User: The target is ferrous iron transport protein A.

Target sequence: MSITIIPSQNTTTDTSTFSDNKTTSSPVCSLLDFDKRQPAIIDEIVANSRFGEIDGAISQRLKDLGFLPNTLIHIVAKGLFGKPPYAVQLSTGAQFSLRADELIKIQCRAVT

Starting minibinder: SRRMRLITRAIIIGLKRVRKEAKSKRDRRRALRAIRRVKYLARTMNVDSEDFRYDVINTVLNLGQKLGIKFEAFLALVRKEYKKLAN

Folding the sequences together gives this model.
């Protein structure tokens, strides 16, 4: 049953409220800027010129590891170092250590 | 820096505790390899570099996944040990 109801929100029904078609989404920003345990949804992997010629390979590796649009992700720990790399966890449970320049490539929106 | 050297030492102490408490020979060997890896990285890399931190965190994450140790629990142990060393 896939009848979509009006996105407007005049009811407190849970559900299937539509996903959005408007300005309801959170702003997109780098995963580097998220707080520990703040849930995020990956929007896209963008280029980072600091990687130079290998940037495309880095992007493809991230995609191969599961960093894909609409995947849930959060930072598990910013560690003892107080600075990148951060430990992140995908909704699959897989955990990775990502450098600052890799975190910048992962553009995300907050889950609200 | 002195801070990074103390944090690294605290990580090694934490890994030694993990090895001591491991119940199987296989897990004790895995913990020993992680200890040796971190010591090697500290001897061969700039301990203030992001690459050093990256390799150390990956070593700890890989060990924790294999042993079923939550990363956050390991970090709490390391913070405790760091405080002892820094004072």
């Amino acid at each position: 049953m896939s009848i979509t109801i009006i996105p407007s929100q005049n009811t407190t029904t849970d559900t299937s409220t539509f996903s959005d078609n408007k300005t309801t989404s959170s702003p997109v920003c780098s995963l580097l800027d998220f707080d520990k345990r703040q849930p995020a949804i990956i929007d896209e992997i963008v280029a980072n010129s600091r990687f130079g010629e290998i940037d495309g390979a880095i992007s493809q590796r991230l995609k191969d590891l599961g960093f894909l649009p609409n995947t849930l992700i959060h930072i598990v720990a910013k560690g003892l170092f107080g600075k990148p790399p951060y430990a992140v966890q995908l909704s699959t449970g897989a955990q990775f250590s990502l450098r600052a320049d890799e975190l910048i490539k992962i553009q995300c929106r907050a889950v609200t | 820096s002195r801070r990074m050297r103390l944090i690294t030492r605290a990580i090694i102490i934490g890994l030694k505790r993990v090895r001591k408490e491991a119940k199987s020979k296989r897990d004790r060997r895995r913990a020993l390899r992680a200890i040796r890896r971190v010591k090697y990285l500290a001897r061969t890399m700039n301990v203030d570099s992001e690459d050093f931190r990256y390799d150390v965190i990956n070593t700890v994450l890989n060990l924790g996944q294999k042993l079923g140790i939550k990363f956050e629990a390991f970090l709490a142990l390391v913070r405790k040990e760091y405080k002892k060393l820094a004072n």

All structures and binding effects here are computed rather than measured, and may be mistaken.

The first round is Arg53Leu + Leu61Trp. Binder Arg53 touches target Phe81, Lys83 and Pro85 and hydrogen-bonds to the Pro84 backbone, while binder Leu61 rests on target Phe96 and Ser97. Is binding predicted to be unaffected?

Expert: No, predicted binding drops sharply, and no reliable bound arrangement emerges. Leucine cannot make arginine's side-chain hydrogen bond, and tryptophan may crowd its site, but either change in helix 3 could be responsible. The starting design remains the incumbent, the best so far, on which each round builds.

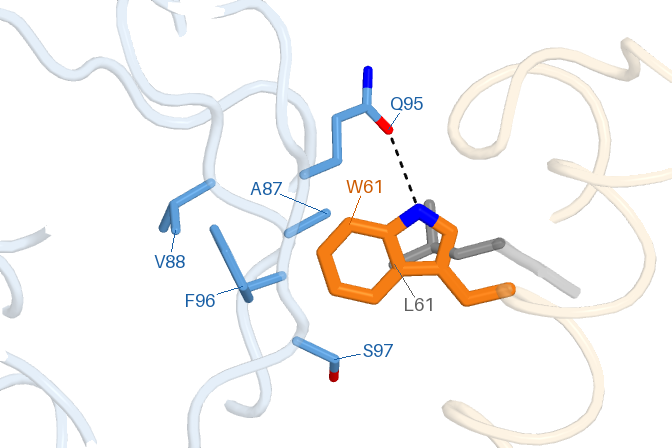
Leu61Trp near target Phe96 and Ser97, with the old side chain gray, the new one orange and target residues blue. These views use one predicted model apiece and draw its polar contacts as dashes; some don't hold up in repeat predictions, and the text doesn't count them.

User: Binder Glu50 contacts target Pro84 and Arg99 and hydrogen-bonds to the Ala100 backbone. Val78, in binder helix 4, touches target Leu80. Does Glu50Gln + Val78Thr make the modelled binder stickier?

Expert: No, it is predicted to be about equally sticky, so the incumbent stays. Gln50 keeps the Arg99 contact and Ala100 bond, Thr78 still meets Leu80, and binder Phe71 now reaches Leu80 too. Both replacements roughly preserve shape, and position 50 apparently can do without a negative charge.

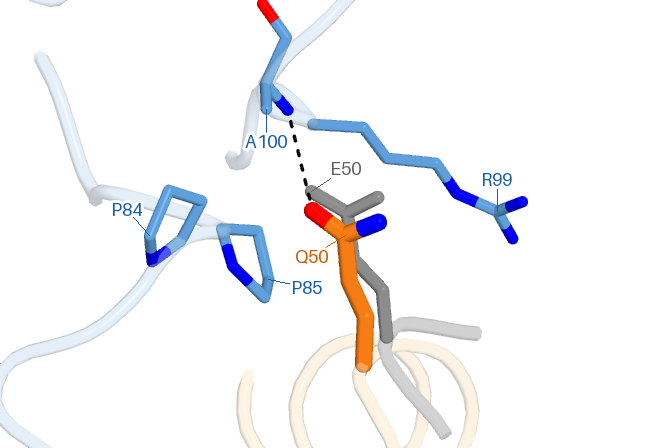
Glu50Gln beside target Pro84, Arg99 and Ala100.

User: Ile7Phe + Glu50Tyr alters that same glutamate and Ile7, which lies in binder helix 1 against target Leu80 and Phe81. Is the prediction better, worse or a tie?

Expert: Worse, by a wide margin, with no dependable placement on the target. The aromatic rings may be too bulky for these sites, or tyrosine may forfeit the bond to target Ala100.

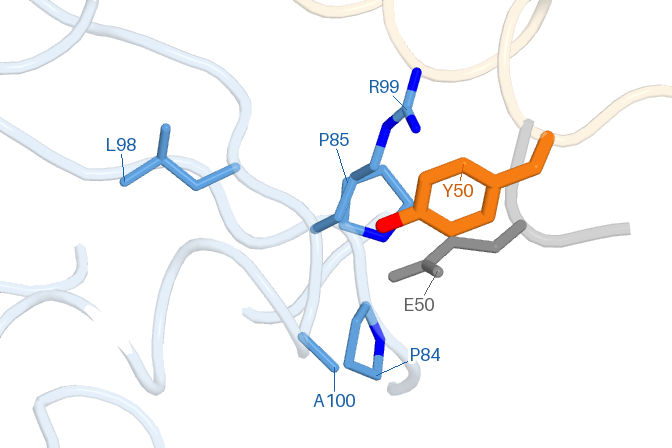
Glu50Tyr with target Pro84, Arg99 and Ala100.

User: Would Glu50Asp + Leu61Val, changing the residues that face target Arg99 and Phe96 respectively, be expected to bind less well than the incumbent?

Expert: Yes, less well, and its predicted contacts are uncertain. Each change keeps the chemistry but shortens the side chain, so one or both may no longer reach the target.

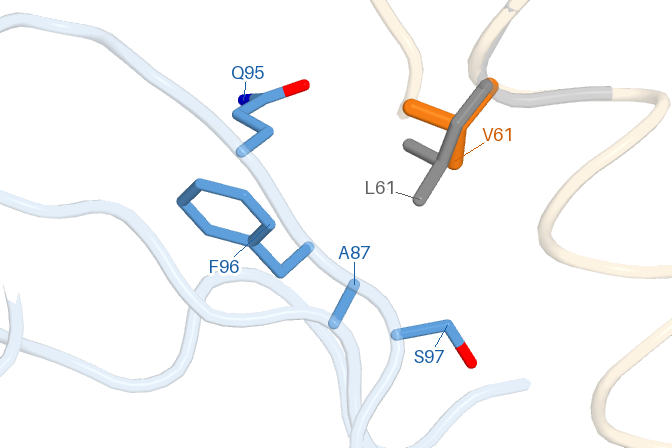
Leu61Val laid onto the earlier design's pose, near target Phe96 and Ser97.

User: Next is Ile7Val + Glu50Ile + Arg79Asn. Binder Ile7 and Arg79 both touch target Leu80, and Glu50 bonds to target Ala100. Is it true that predicted binding is unaffected?

Expert: No, it falls steeply in the prediction, leaving no trustworthy complex. Isoleucine has no side-chain oxygen to accept a hydrogen bond, and the smaller residues at 7 and 79 may cover Leu80 less well.

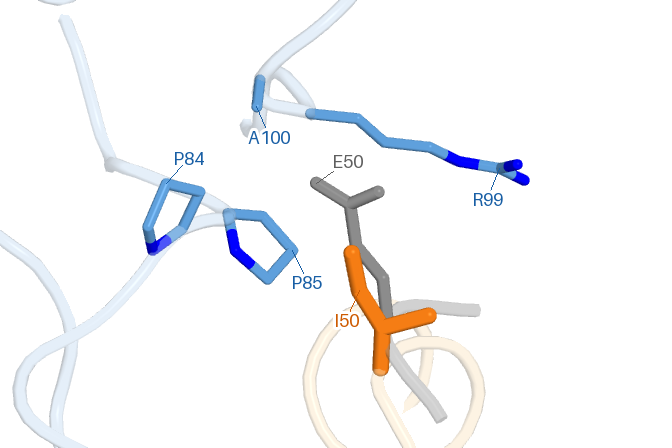
Glu50Ile near target Arg99 and Ala100.

User: Binder Asp51 forms a salt bridge with target Arg99, which Glu50 also contacts. Is Glu50Arg + Asp51Tyr expected to be stickier?

Expert: No, the prediction is less sticky, with no clear docking geometry. Removing both acids and placing a positive charge beside Arg99 plausibly turns attraction into repulsion.

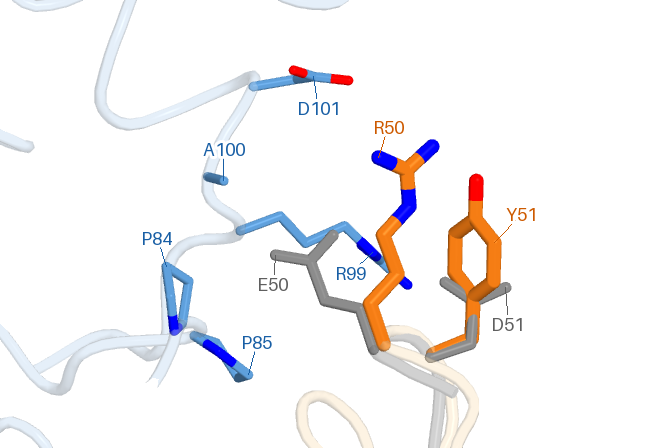
Glu50Arg + Asp51Tyr overlaid on the earlier pose, by target Arg99, Ala100 and Asp101.

User: Tyr54, a helical turn along the binder from Glu50, lies against target Pro85, Ser97 and Arg99. Tag the prediction for Glu50Trp + Tyr54Phe as better, worse or tie.

Expert: Far worse, so the starting design still stands. The contacts cannot be read reliably. A large ring at 50 may fit poorly against the target loop carrying Arg99, though losing the hydroxyl at 54 could also matter.

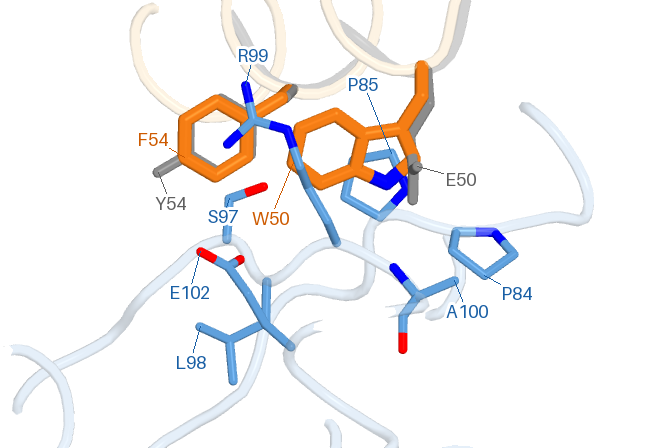
Glu50Trp + Tyr54Phe placed on the earlier pose, with target Pro85, Ser97 and Arg99.

User: Tyr54Val + Asn58Gln replaces that same tyrosine and binder Asn58, which only grazes target Ser97. Would it be predicted to bind less well?

Expert: No, it is predicted to bind far better and becomes the incumbent. Val54 keeps contact with target Pro85 and Arg99, and its backbone hydrogen-bonds to Ser97. Gln58 bonds to the backbone of target Gln95 and Ser97. Elsewhere, binder Arg3 and Gln65 bond to the backbones of target Phe81 and Gly93 respectively, and binder Leu61 reaches target Ala87.

Glutamine's extra carbon probably brings its amide within reach of the target strand, and valine may let helix 3 settle closer, but neither change is tested alone.

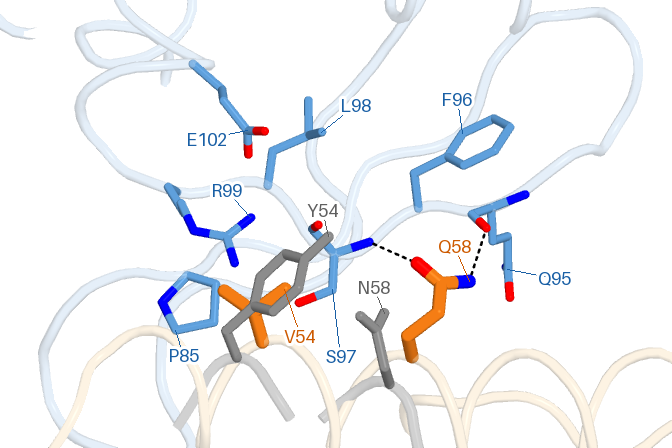
Tyr54Val + Asn58Gln against target Pro85, Gln95, Ser97 and Arg99.

User: In binder helix 1, Met4 touches target Phe81, and Ile7 touches both Leu80 and Phe81. Does Met4Asp + Ile7Gly leave computed binding unaffected?

Expert: No, computed binding rises, and both changes carry forward. Asp4 and Gly7 hardly meet the target. Binder Arg3 and Tyr82 now lie against Phe81, although Arg3 loses its hydrogen bond, and binder Arg53 stops touching target Phe81 and Lys83. Trimming helix 1 may let this target loop sit more comfortably among other side chains.

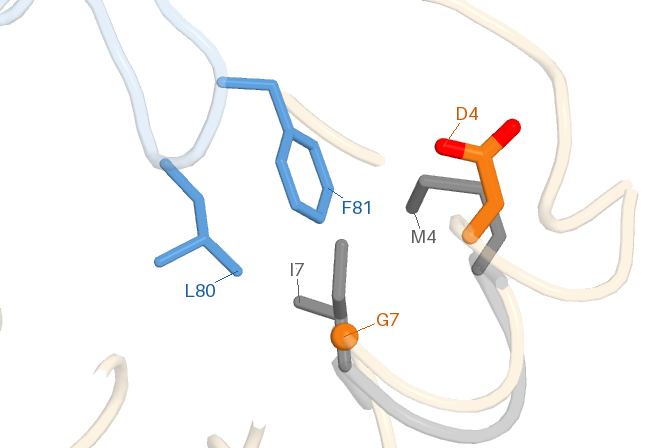
Met4Asp + Ile7Gly beside target Leu80 and Phe81.

User: Binder Arg53 now touches target Pro85 and bonds to Pro84, while binder Val54 meets Pro85, Ser97 and Arg99. Does Arg53Lys + Val54Tyr look stickier in the prediction?

Expert: No, it is modelled as about equally sticky, and the incumbent stays. Lys53 keeps only the Pro85 contact. Tyr54 retains the backbone bond to Ser97 and adds target Leu98. Binder Arg79 gains a bond to target Leu80, while those to target Gln95 and Gly93 disappear. Tyrosine's harmless return hints that Gln58 matters more than Val54 in their joint gain.

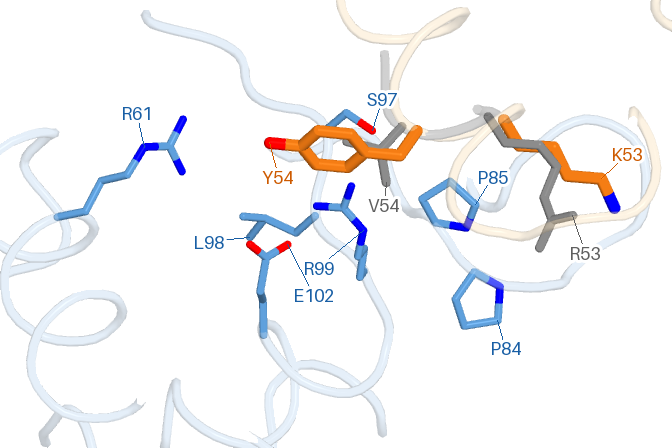
Arg53Lys + Val54Tyr near target Pro84, Pro85, Ser97 and Leu98.

User: Binder Glu50 bonds to the target backbone at Ala100, and Gln58 does so at Gln95 and Ser97. Is Glu50Tyr + Gln58His predicted to be better, worse or tied?

Expert: Much worse, without a convincing bound structure. Both rings can form hydrogen bonds, but they probably cannot place their polar atoms where the flexible originals do.

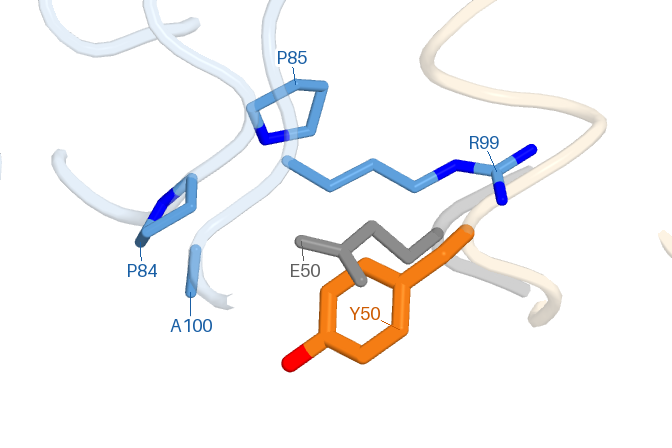
Glu50Tyr alongside target Pro85, Arg99 and Ala100.

User: Binder Asp4 just brushes target Phe81, and Arg53 engages target Pro84 and Pro85. Should we expect Asp4Trp + Arg53Val to bind less well?

Expert: No, expect about the same binding, so it is not adopted. Trp4 rests on Phe81, and Val53 keeps Pro85 but loses the Pro84 hydrogen bond. That bond seems dispensable, unless the new aromatic contact offsets its loss.

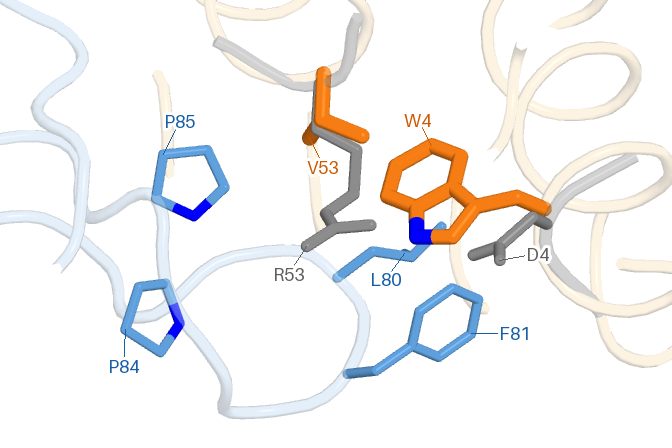
Asp4Trp + Arg53Val with target Phe81, Pro84 and Pro85.

User: Binder Arg3 touches target Phe81 near the positively charged Lys83. Arg29, in binder helix 2, has no consistent target contact. Is modelled binding unaffected by Arg3Glu + Arg29Tyr?

Expert: Yes, essentially unaffected in the prediction, and the incumbent holds. Glu3 still touches Phe81, and binder Asp4 gains a salt bridge with Lys83. Charge pairs at a surface often add little because water competes for them, which may apply here.

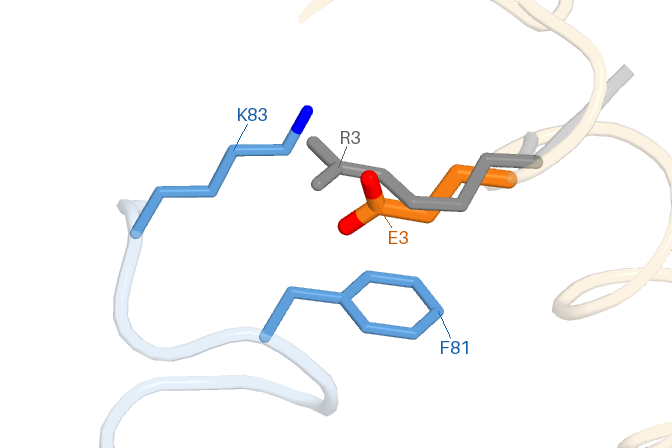
Arg3Glu beside target Phe81 and Lys83.

User: Binder Phe71 covers target Val76, Ala77 and Ala87, while Arg3 and Val78 meet target Phe81 and Leu80 respectively. Which predicted tag fits Arg3Ile + Phe71Thr + Val78Ile: better, worse or tie?

Expert: Tie, so nothing carries forward. Both isoleucines preserve the old contacts. Thr71 keeps Val76 and hydrogen-bonds to target Gln95, and binder Arg79 bonds to the Leu80 backbone. These polar gains may compensate for the missing ring.

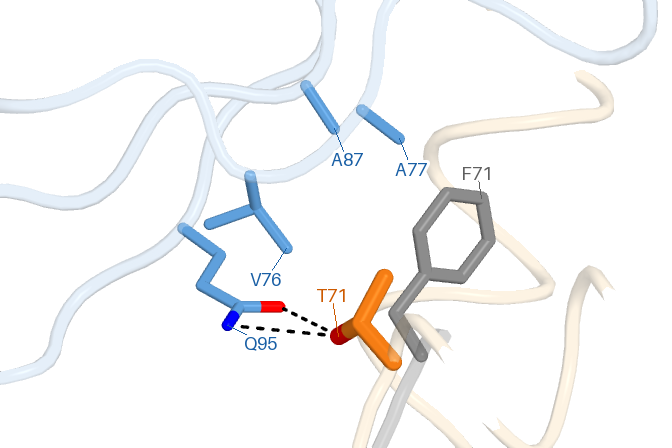
Phe71Thr among target Val76, Ala77, Ala87 and Gln95.

User: Binder Val54 has its backbone bond to target Ser97, and binder Glu72 touches target Val76 and forms a salt bridge with Arg37. Is Val54Ile + Glu72Leu predicted to bind less well?

Expert: Yes, predicted binding is far weaker. Ile54 still touches target Pro85 and Arg99, and Leu72 still touches Val76, but the Ser97 bond and the salt bridge are gone. Either loss could matter. Since tyrosine is tolerated at 54, any trouble there more likely reflects isoleucine's shape than its size.

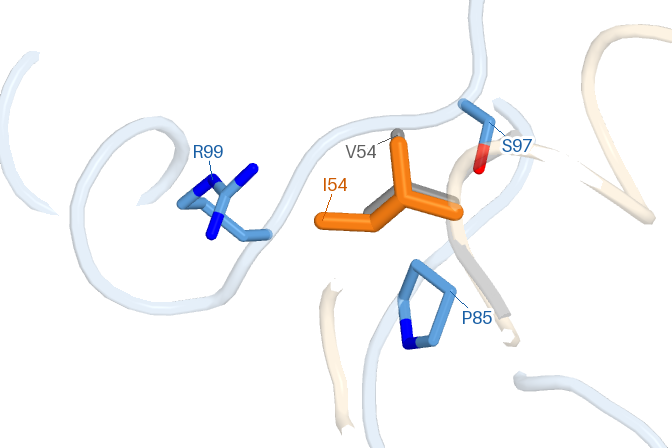
Val54Ile against target Pro85, Ser97 and Arg99.

User: Glu50Val + Gln58Phe + Glu72Arg replaces the partners of target Ala100, Gln95, Ser97 and Arg37. Does it make the computed binder stickier?

Expert: No, it is predicted to be far less sticky, with no settled position on the target. Valine and phenylalanine cannot supply the old side-chain hydrogen bonds, and Arg72 may repel target Arg37. Their separate costs are unknown.

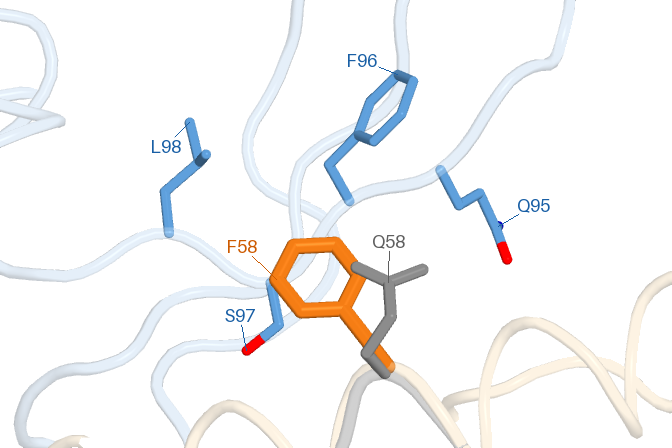
Gln58Phe superimposed on the earlier pose, near target Gln95, Phe96 and Ser97.

User: Binder Ile57 sits against target Ser97, and Glu50 meets target Arg99 and Ala100. Would Glu50Leu + Ile57His leave predicted binding unaffected?

Expert: No, predicted binding drops greatly. Leu50 keeps Arg99 but loses the Ala100 bond, and His57 touches target Gly79 and Pro85 instead of Ser97. The bonds from binder Arg53 to target Pro84 and binder Val54 to Ser97 also vanish, suggesting that helix 3 is less well seated.

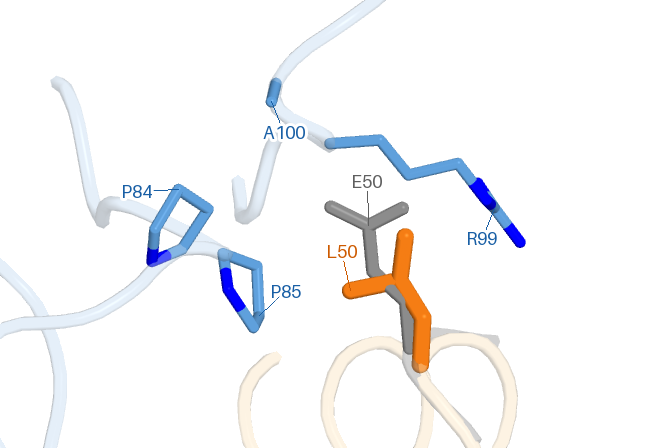
Glu50Leu next to target Arg99 and Ala100.

User: Gly14 and Thr44, in binder helices 1 and 2, make no lasting target contact, while Arg53 meets target Pro84 and Pro85. Tag the prediction for Gly14Val + Thr44Ile + Arg53Trp: better, worse or tie?

Expert: Better, making it the incumbent. Trp53 gives up the Pro84 bond but spans target Leu80 and Pro85, and binder Arg79 bonds to the Leu80 backbone. A broad ring plausibly suits this nonpolar patch. Val14 and Ile44 stay off the interface but might stabilize the binder's fold, so tryptophan cannot take sole credit.

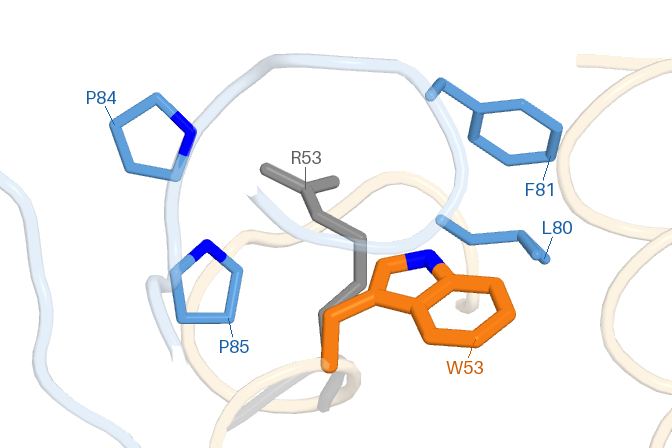
Arg53Trp among target Leu80, Phe81, Pro84 and Pro85.

User: Binder Arg3 touches target Phe81, whereas binder Arg29 and Tyr40 have no regular target partner. Would Arg3Glu + Arg29Tyr + Tyr40Lys be expected to bind less well than this incumbent?

Expert: No, it is expected to bind about as well, and is not kept. Glu3 maintains the Phe81 contact, and Tyr29 and Lys40 remain uninvolved, which probably explains the tie.

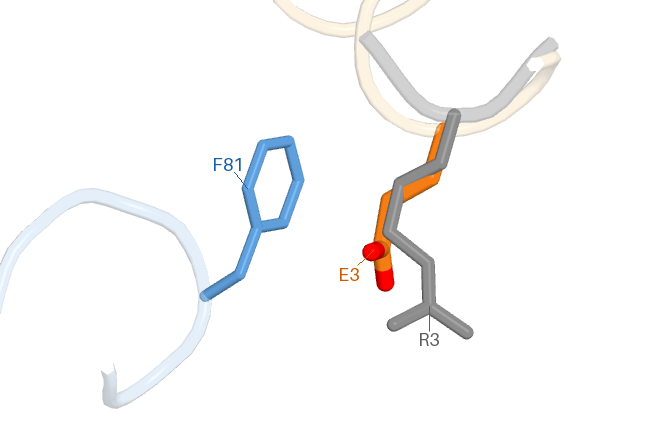
Arg3Glu next to target Phe81.

User: Which design is best overall?

Expert: The incumbent, carrying Met4Asp + Ile7Gly + Gly14Val + Thr44Ile + Arg53Trp + Tyr54Val + Asn58Gln. It is predicted to bind far better than the start, with a confidently modelled interface.

Its sequence: SRRDRLGTRAIIIVLKRVRKEAKSKRDRRRALRAIRRVKYLARIMNVDSEDFWVDVIQTVLNLGQKLGIKFEAFLALVRKEYKKLAN

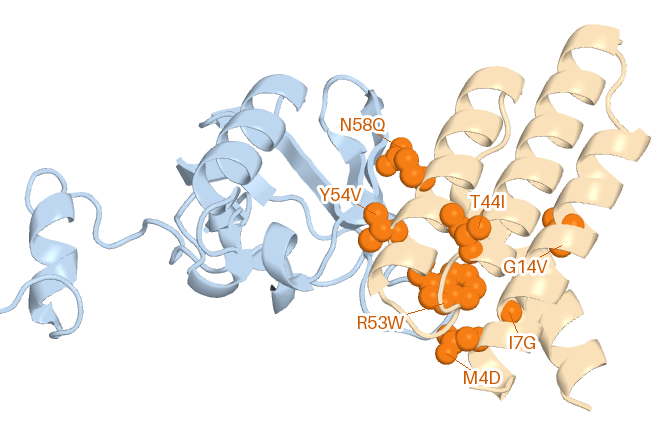
The whole final complex, with the target pale blue, the binder pale orange and side chains that differ from the start as orange spheres.

User: What does this target want from a binder?

Expert: The predictions favor a helix that hydrogen-bonds to the target backbone between Gly93 and Ala100. On the binder, that means glutamate or glutamine at 50, glutamine at 58 and 65, and a residue at 54 that preserves the backbone bond to target Ser97, as valine and tyrosine can alongside Gln58. Binder Ile57 and Leu61 supply aliphatic packing along that strand, and Asp51 pairs with target Arg99.

They also favor nonpolar cover for target Leu80, Phe81 and Pro85, provided by binder Trp53, Leu75, Val78 and Tyr82. Binder positions 3, 4, 53, 71 and 78 tolerate some variety, and 7 needs no side chain.

The predictions argue against shortened, nonpolar, aromatic or positive residues at binder position 50, rings at 51, 57 or 58, resizing Leu61, and combining Ile54 with the loss of Glu72. Each warning comes from changes made together, so the blame on any single residue remains an inference.